Binder mutations against an EsaB/YukD family protein

The target is an EsaB/YukD family protein from unclassified Bacillota.

Target sequence: MNSEKILIEINVAGVNRSFDCIVPRTLPARLLCRGFLELVEQSMGIPFGSYRQALLMSERTGRILSPEQTLDDADIDSGDTLYLV

Starting minibinder sequence: MKSFDEKIDDLADYLAEKLPKYAEEKLGMDEDEFAEALRNGLHFVAEASKNDPKVRKKGIKILIMMLDVMTKDMDKEEAEEILKKAKELKDSA

Predicted structure:
């Protein structure tokens, strides 16, 4: 039985800070980025509006996710690291 | 003499000119949306790393990895110019 959610590490580029997140593997990257930026704002006190647009890159595959891709589309596995830029 | 922040702004302007069409064709992102993301990410690196050169260097290293991916199908000379500018920024940090 495949898990609906997976555990990933979000590494916020520029601050060398990481967050472990359990996220739906079928959520589009656009929505993932929005959620991660809100998490960063809450955790680091950085205004959400400053980073409204962001990119995700897989450390393992070296691919940059397009906004429509899900984690499944991008072949992201549990335990993988994504860079948020 | 250029500050690190000024070098970041110069690189952001250069990248916004060179990469938005590629990102649209390869990533399906709106050119304006992609350019804004790059500019914000570069300025975030500059802002977050003001008092720690190790954090700054690591952020720039990640940027270079991302640029290598974005430029691999590009004209070789243009790709080398982009990567050189990013490496110069890393070396000055």
């Amino acid at each position: 039985m495949n898990s609906e959610k997976i555990l990933i590490e979000i590494n916020v580029a520029g601050v060398n800070r990481s967050f472990d997140c359990i996220v739906p593997r079928t959520l589009p990257a656009r929505l993932l980025c929005r959620g991660f930026l809100e998490l960063v704002e809450q955790s680091m006190g950085i205004p959400f509006g400053s980073y409204r647009q962001a990119l995700l890159m897989s450390e393992r595959t070296g691919r940059i996710l397009s906004p429509e891709q899900t984690l499944d589309d991008a072949d992201i596995d549990s335990g993988d690291t994504l860079y948020l830029v | 003499m250029k500050s690190f922040d000024e070098k970041i702004d110069d690189l952001a302007d250069y990248l916004a000119e060179k990469l938005p069409k590629y990102a649209e064709e390869k990533l399906g992102m709106d050119e304006d949306e992609f350019a804004e993301a790059l500019r914000n990410g570069l300025h975030f690196v500059a802002e977050a790393s003001k008092n720690d050169p190790k954090v700054r260097k690591k952020g720039i290293k990640i940027l270079i990895m991302m640029l290598d991916v974005m430029t691999k199908d590009m004209d070789k000379e243009e790709a080398e110019e982009i990567l050189k500018k990013a490496k110069e920024l890393k070396d000055s940090a």

All structures and binding effects described here are computed predictions, not measurements.

1. What does Ile62Val, in the binder's helix 3, do? Prediction: binding is essentially unchanged. Valine is one carbon smaller but still rests against target Ala13 and Tyr83, so the extra carbon seems dispensable. The starting design remains the baseline.

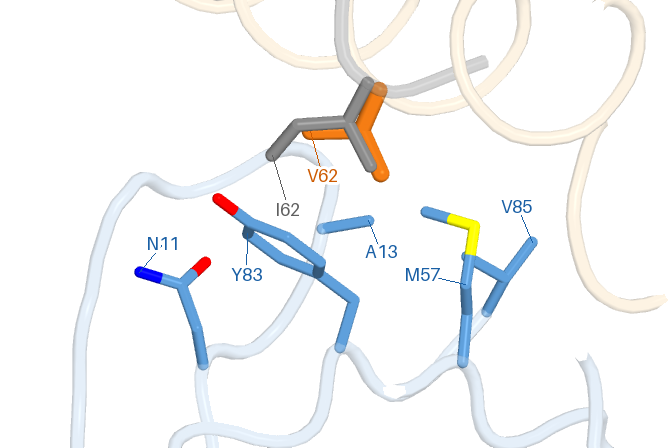
Ile62Val near target Ala13 and Tyr83, with the old side chain gray, the new one orange and target residues blue. In every panel, a dashed line is a polar contact in that particular model; the discussion ignores those that don't recur across predictions.

2. How does the binder fare with Phe44Leu in helix 2 and Gly59Tyr in helix 3? Prediction: about as well as the baseline. Phe44 touches target Val12, whereas leucine meets Gly14 and Phe48. Tyrosine reaches target Ala13 and Val85 from a position where glycine only grazed Gly14. These new contacts bring no net benefit, and neither mutation is kept.

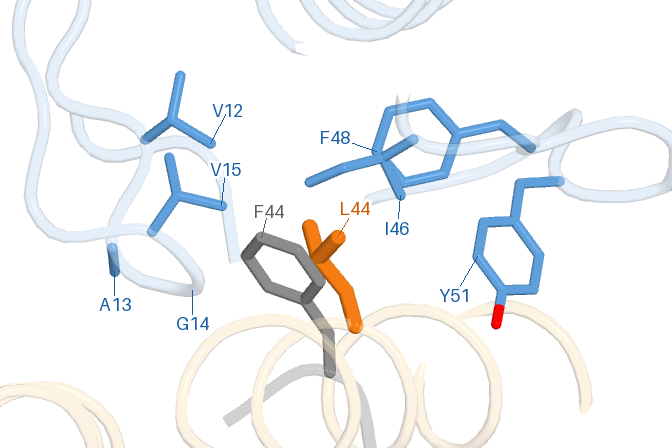
Phe44Leu with target Val12, Gly14 and Phe48.

3. What follows from Leu27Tyr in helix 1 together with Phe44Ile? Prediction: no clear gain or loss. In the baseline, Leu27 lies against target Ile64 and Ser66, and Phe44 against Val12. The variant cannot be placed reliably on the target, so its contacts offer no explanation. The baseline stays.

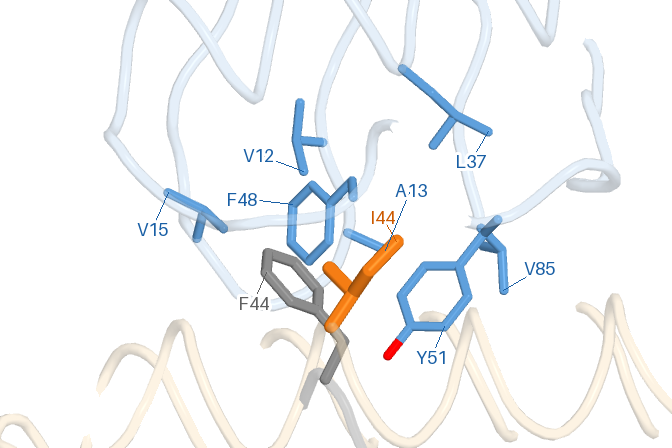
Phe44Ile with target Val12, Leu37 and Phe48.

4. What is the effect of Asn40His in helix 2 with Val69Glu in helix 3? Prediction: the variant is level with the baseline. Asn40 only brushes the target, while histidine contacts target Leu37 and Tyr51 and hydrogen-bonds to the Gln53 backbone. Glu69 keeps valine's contact with target Ile64 and adds Arg63. The pair may be individually neutral or may cancel out, and it is set aside.

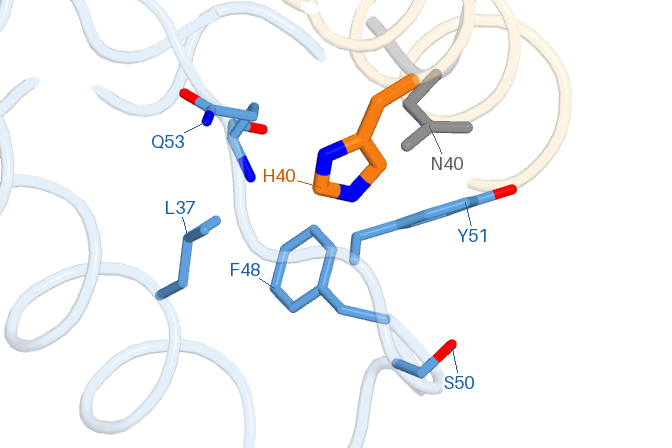
Asn40His with target Leu37, Tyr51 and Gln53.

5. What happens with Phe44Arg alone? Prediction: a large gain in binding. Where phenylalanine touched target Val12, arginine lies along Leu37 and Phe48 and hydrogen-bonds to the backbone of Val85. Its long aliphatic stem and polar tip probably suit a site that offers both hydrophobic side chains and an accessible backbone acceptor. Binder Val45, Met65 and Met66 also pick up contacts, though binder Lys58 loses its hydrogen bond to target Asn16. This variant becomes the baseline.

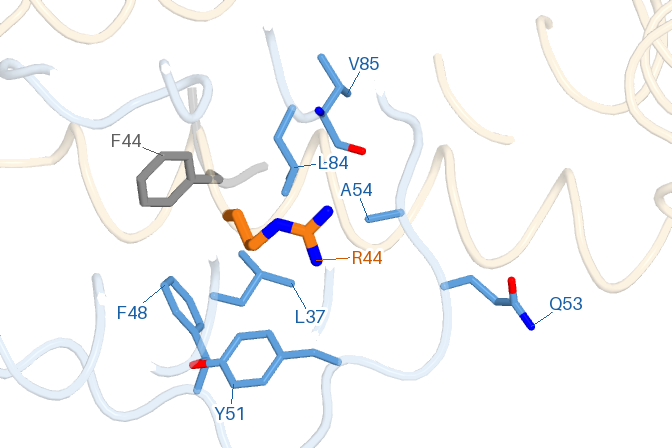
Phe44Arg with target Leu37, Phe48 and Val85.

6. How do Gly59Met and Met66Tyr, both in helix 3, affect the design? Prediction: it underperforms in silico by a wide margin. Met66 nestles among target Leu55, Leu56, Met57, Ile64, Tyr83, Leu84 and Val85. Tyrosine adds backbone hydrogen bonds there but loses Leu56 and Leu84, while Met59 reaches target Ala13 and Asn16. Binder Ala37, Val45 and Val55 each lose a contact, suggesting that the added bulk shifts the helices. Either mutation could be responsible, and both are dropped.

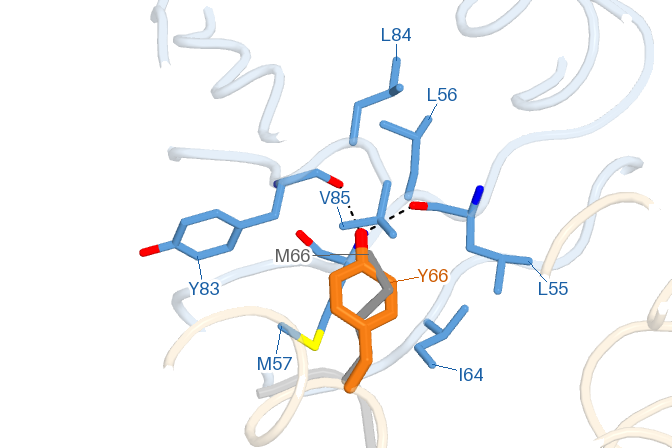
Met66Tyr with target Leu55, Met57, Ile64, Tyr83 and Val85.

7. Does Val69Tyr alter binding? Prediction: not appreciably. The ring retains target Ile64 and extends to Gly62 and Arg63, while binder Val55 loses touch with target Gly14. Together with the earlier glutamate, this suggests a tolerant position at the rim of the interface. Val69 is retained.

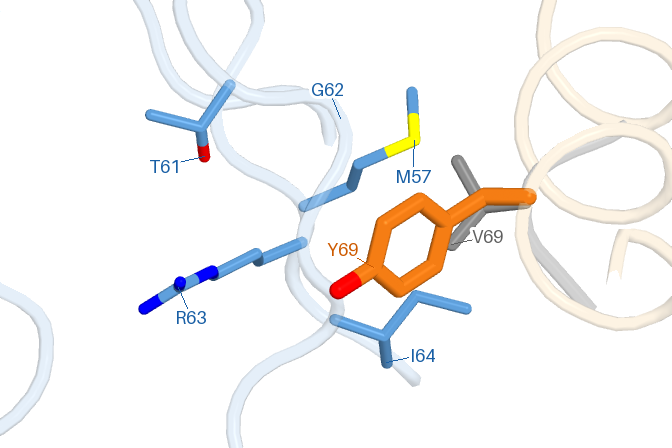
Val69Tyr with target Gly62, Arg63 and Ile64.

8. What does Val45Lys, in helix 2, do? Prediction: a large loss of binding. Valine sits against the target's Ala13 and Gly14, and with lysine no dependable binding arrangement emerges. A long, charged side chain plausibly fits poorly against this close, uncharged stretch of loop. The baseline stands.

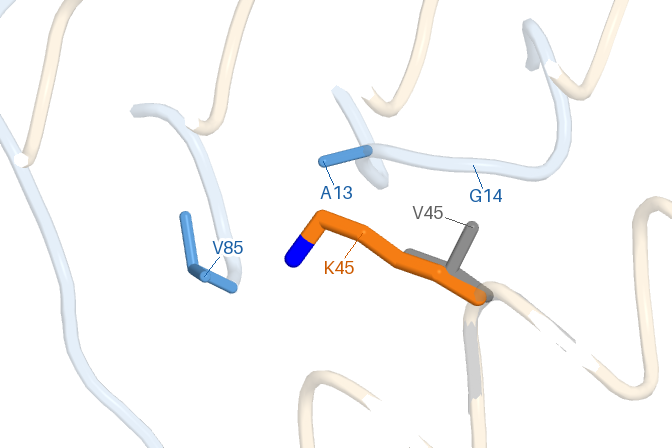
Val45Lys with target Ala13 and Gly14.

9. What comes of Glu31Arg with Asn40Glu, both in helix 2? Prediction: the pair outperforms the baseline in silico. Position 31 makes no lasting target contact in either form. Asn40 hydrogen-bonds to the backbone of target Gln53; glutamate bonds to the backbones of both Arg52 and Gln53 and leans on Tyr51. Binder Arg44 also gains a bond to the Gln53 backbone, and binder Asp52 one to target Asn16, while binder Ala37 loses contacts. A firmer hold on this loop is a plausible cause, though Arg31 could contribute indirectly. Both mutations enter the baseline.

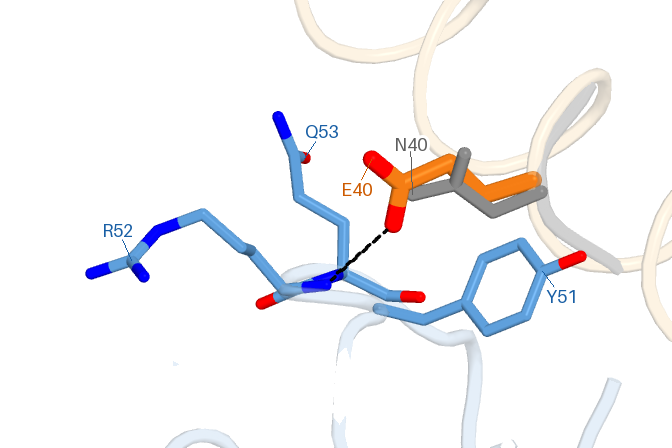
Asn40Glu with target Tyr51, Arg52 and Gln53.

10. What about Leu83Lys, in the binder's helix 4? Prediction: binding stays much the same. Neither side chain consistently reaches the target, which probably explains the indifference. The mutation is not adopted.

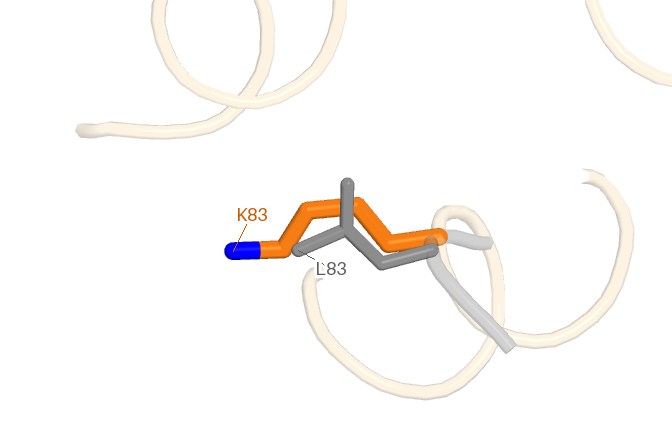
Leu83Lys, with no target residue close enough to be drawn.

11. Does Glu36Asp, in helix 2, make a difference? Prediction: little or none. Both acids only skim target Gln53, so shortening the side chain appears to sacrifice little. Glu36 stays.

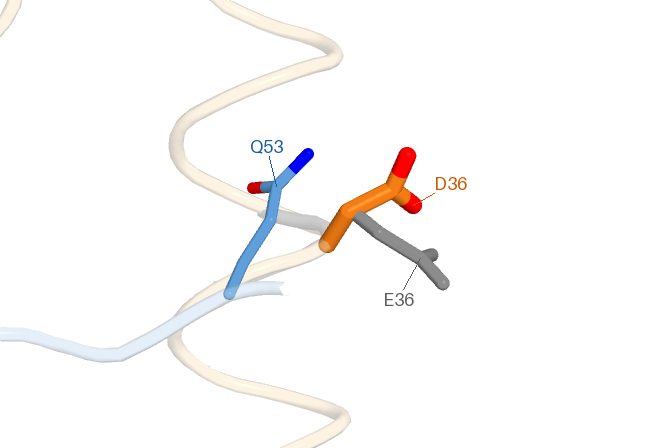
Glu36Asp with target Gln53.

12. How does a variant with Glu40Ile and Met66Leu compare? Prediction: binding is greatly diminished. Isoleucine still touches target Tyr51, but its side chain cannot hydrogen-bond, and the links to the Arg52 and Gln53 backbones disappear. Branched Leu66 keeps target Met57, Ile64 and Val85 but loses Leu55, Tyr83 and Leu84. Either the missing bonds or the poorer packing could account for the loss. Neither mutation is carried forward.

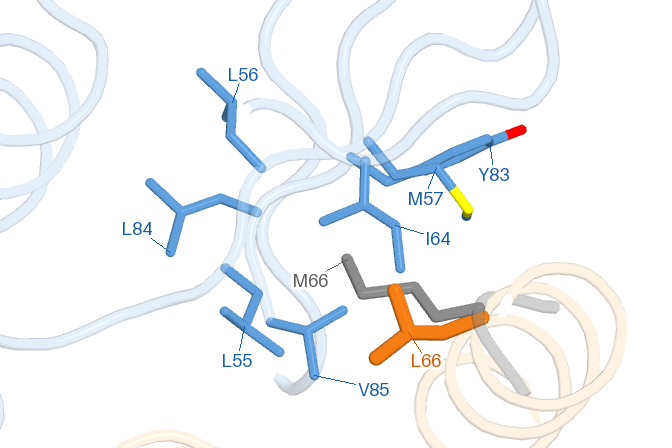
Met66Leu with target Leu55, Met57, Ile64, Tyr83, Leu84 and Val85.

13. What does Glu40Gln do by itself? Prediction: it matches the baseline. Glutamine preserves the contact with target Tyr51 and the hydrogen bonds to the Arg52 and Gln53 backbones. Reach and hydrogen bonding therefore seem to matter more here than negative charge. The baseline keeps Glu40.

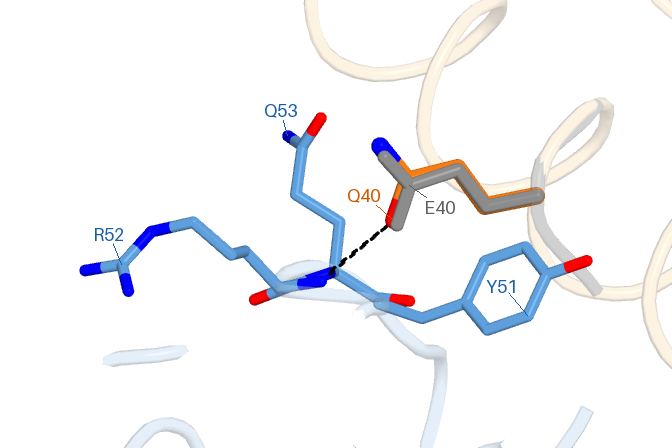
Glu40Gln with target Tyr51, Arg52 and Gln53.

14. What results from Leu27Glu with Arg44Met? Prediction: a steep loss of binding. In the baseline, Leu27 covers target Ile64, while Arg44 contacts Leu37, Phe48 and Tyr51 and bonds to the Gln53 and Val85 backbones. The variant's placement is too uncertain to read contacts from. Methionine lacks arginine's hydrogen-bond donors, and glutamate puts a charge beside a hydrophobic residue, so both may contribute. Both are discarded.

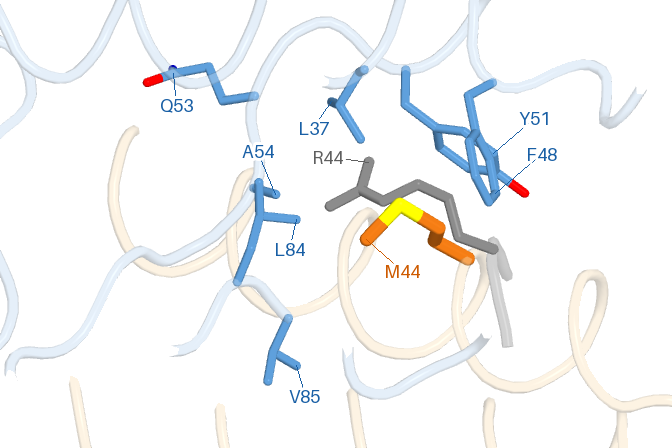
Arg44Met with target Leu37, Phe48, Tyr51, Gln53 and Val85.

15. How do Val55Leu and Leu63Phe, in helix 3, perform together? Prediction: they boost binding. The new leucine touches target Gly14 and Asn16, as valine did, and Phe63 settles against target Val85, which Leu63 hardly reached. Binder Glu40, Arg44 and Glu47 gain contacts, while binder Asp52, Ile62 and Met66 each lose one. The larger hydrophobic side chains may fill the interface better, but their shares cannot be separated. Both join the baseline.

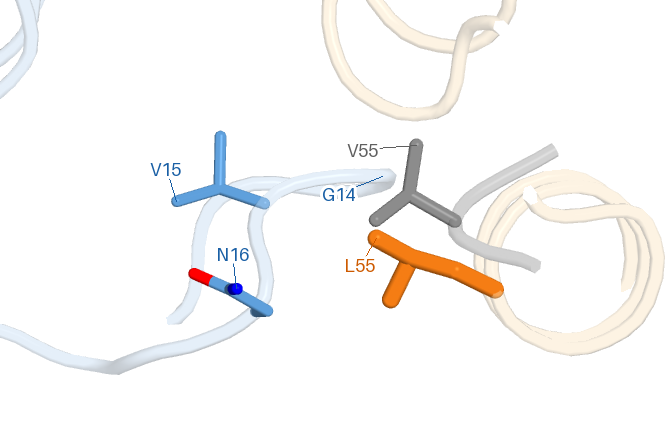
Val55Leu with target Gly14, Val15 and Asn16.

16. What is the effect of Glu36Ser with Ala48Ser, both in helix 2? Prediction: no real change. Glu36 forms a salt bridge with target Arg52 in this baseline, and serine exchanges it for a hydrogen bond to Gln53. Ser48 keeps target Phe48 and bonds to the Gly14 backbone, but loses alanine's contact with Val15. These trades may roughly balance, and the baseline is unchanged.

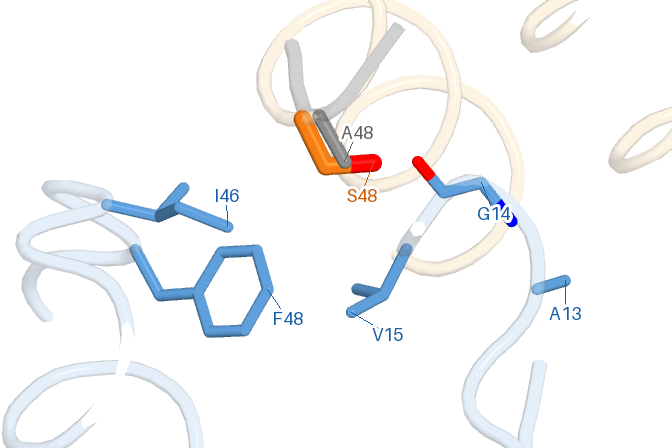
Ala48Ser with target Gly14, Val15 and Phe48.

The best design overall is variant 15, which carries Glu31Arg, Asn40Glu, Phe44Arg, Val55Leu and Leu63Phe. It far outperforms the starting design in silico, and its interface is modelled with confidence.

Final sequence: MKSFDEKIDDLADYLAEKLPKYAEEKLGMDRDEFAEALREGLHRVAEASKNDPKLRKKGIKIFIMMLDVMTKDMDKEEAEEILKKAKELKDSA

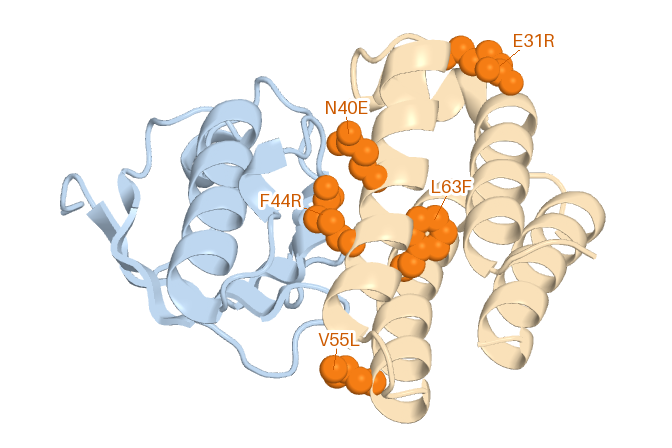
The final complex, with the target pale blue, the binder pale orange and the side chains that differ from the start as orange spheres.

For this target, the predictions favor a binder that combines backbone hydrogen bonds from helix 2 with hydrophobic packing from helix 3. The clearest preference is arginine at binder position 44, lying along target Leu37, Phe48 and Tyr51 and bonding to the Gln53 and Val85 backbones. At position 40, glutamate or glutamine suits the backbone of target Arg52 and Gln53.

In helix 3, the predictions favor flexible Met66 against target Leu55, Met57, Ile64 and Val85, supported by isoleucine or valine at 62 and by the pairing of binder Leu55 and Phe63. Small, nonpolar Val45 suits the target loop at Ala13, and binder Leu27 helps cover target Ile64. Binder positions 36, 69 and 83 appear tolerant of the substitutions tried.

The predictions most directly disfavor lysine at binder position 45. Tyrosine or leucine at 66, isoleucine at 40, methionine at 44 or 59, and glutamate at 27 also call for caution, although each accompanies a large predicted loss only as one of a pair.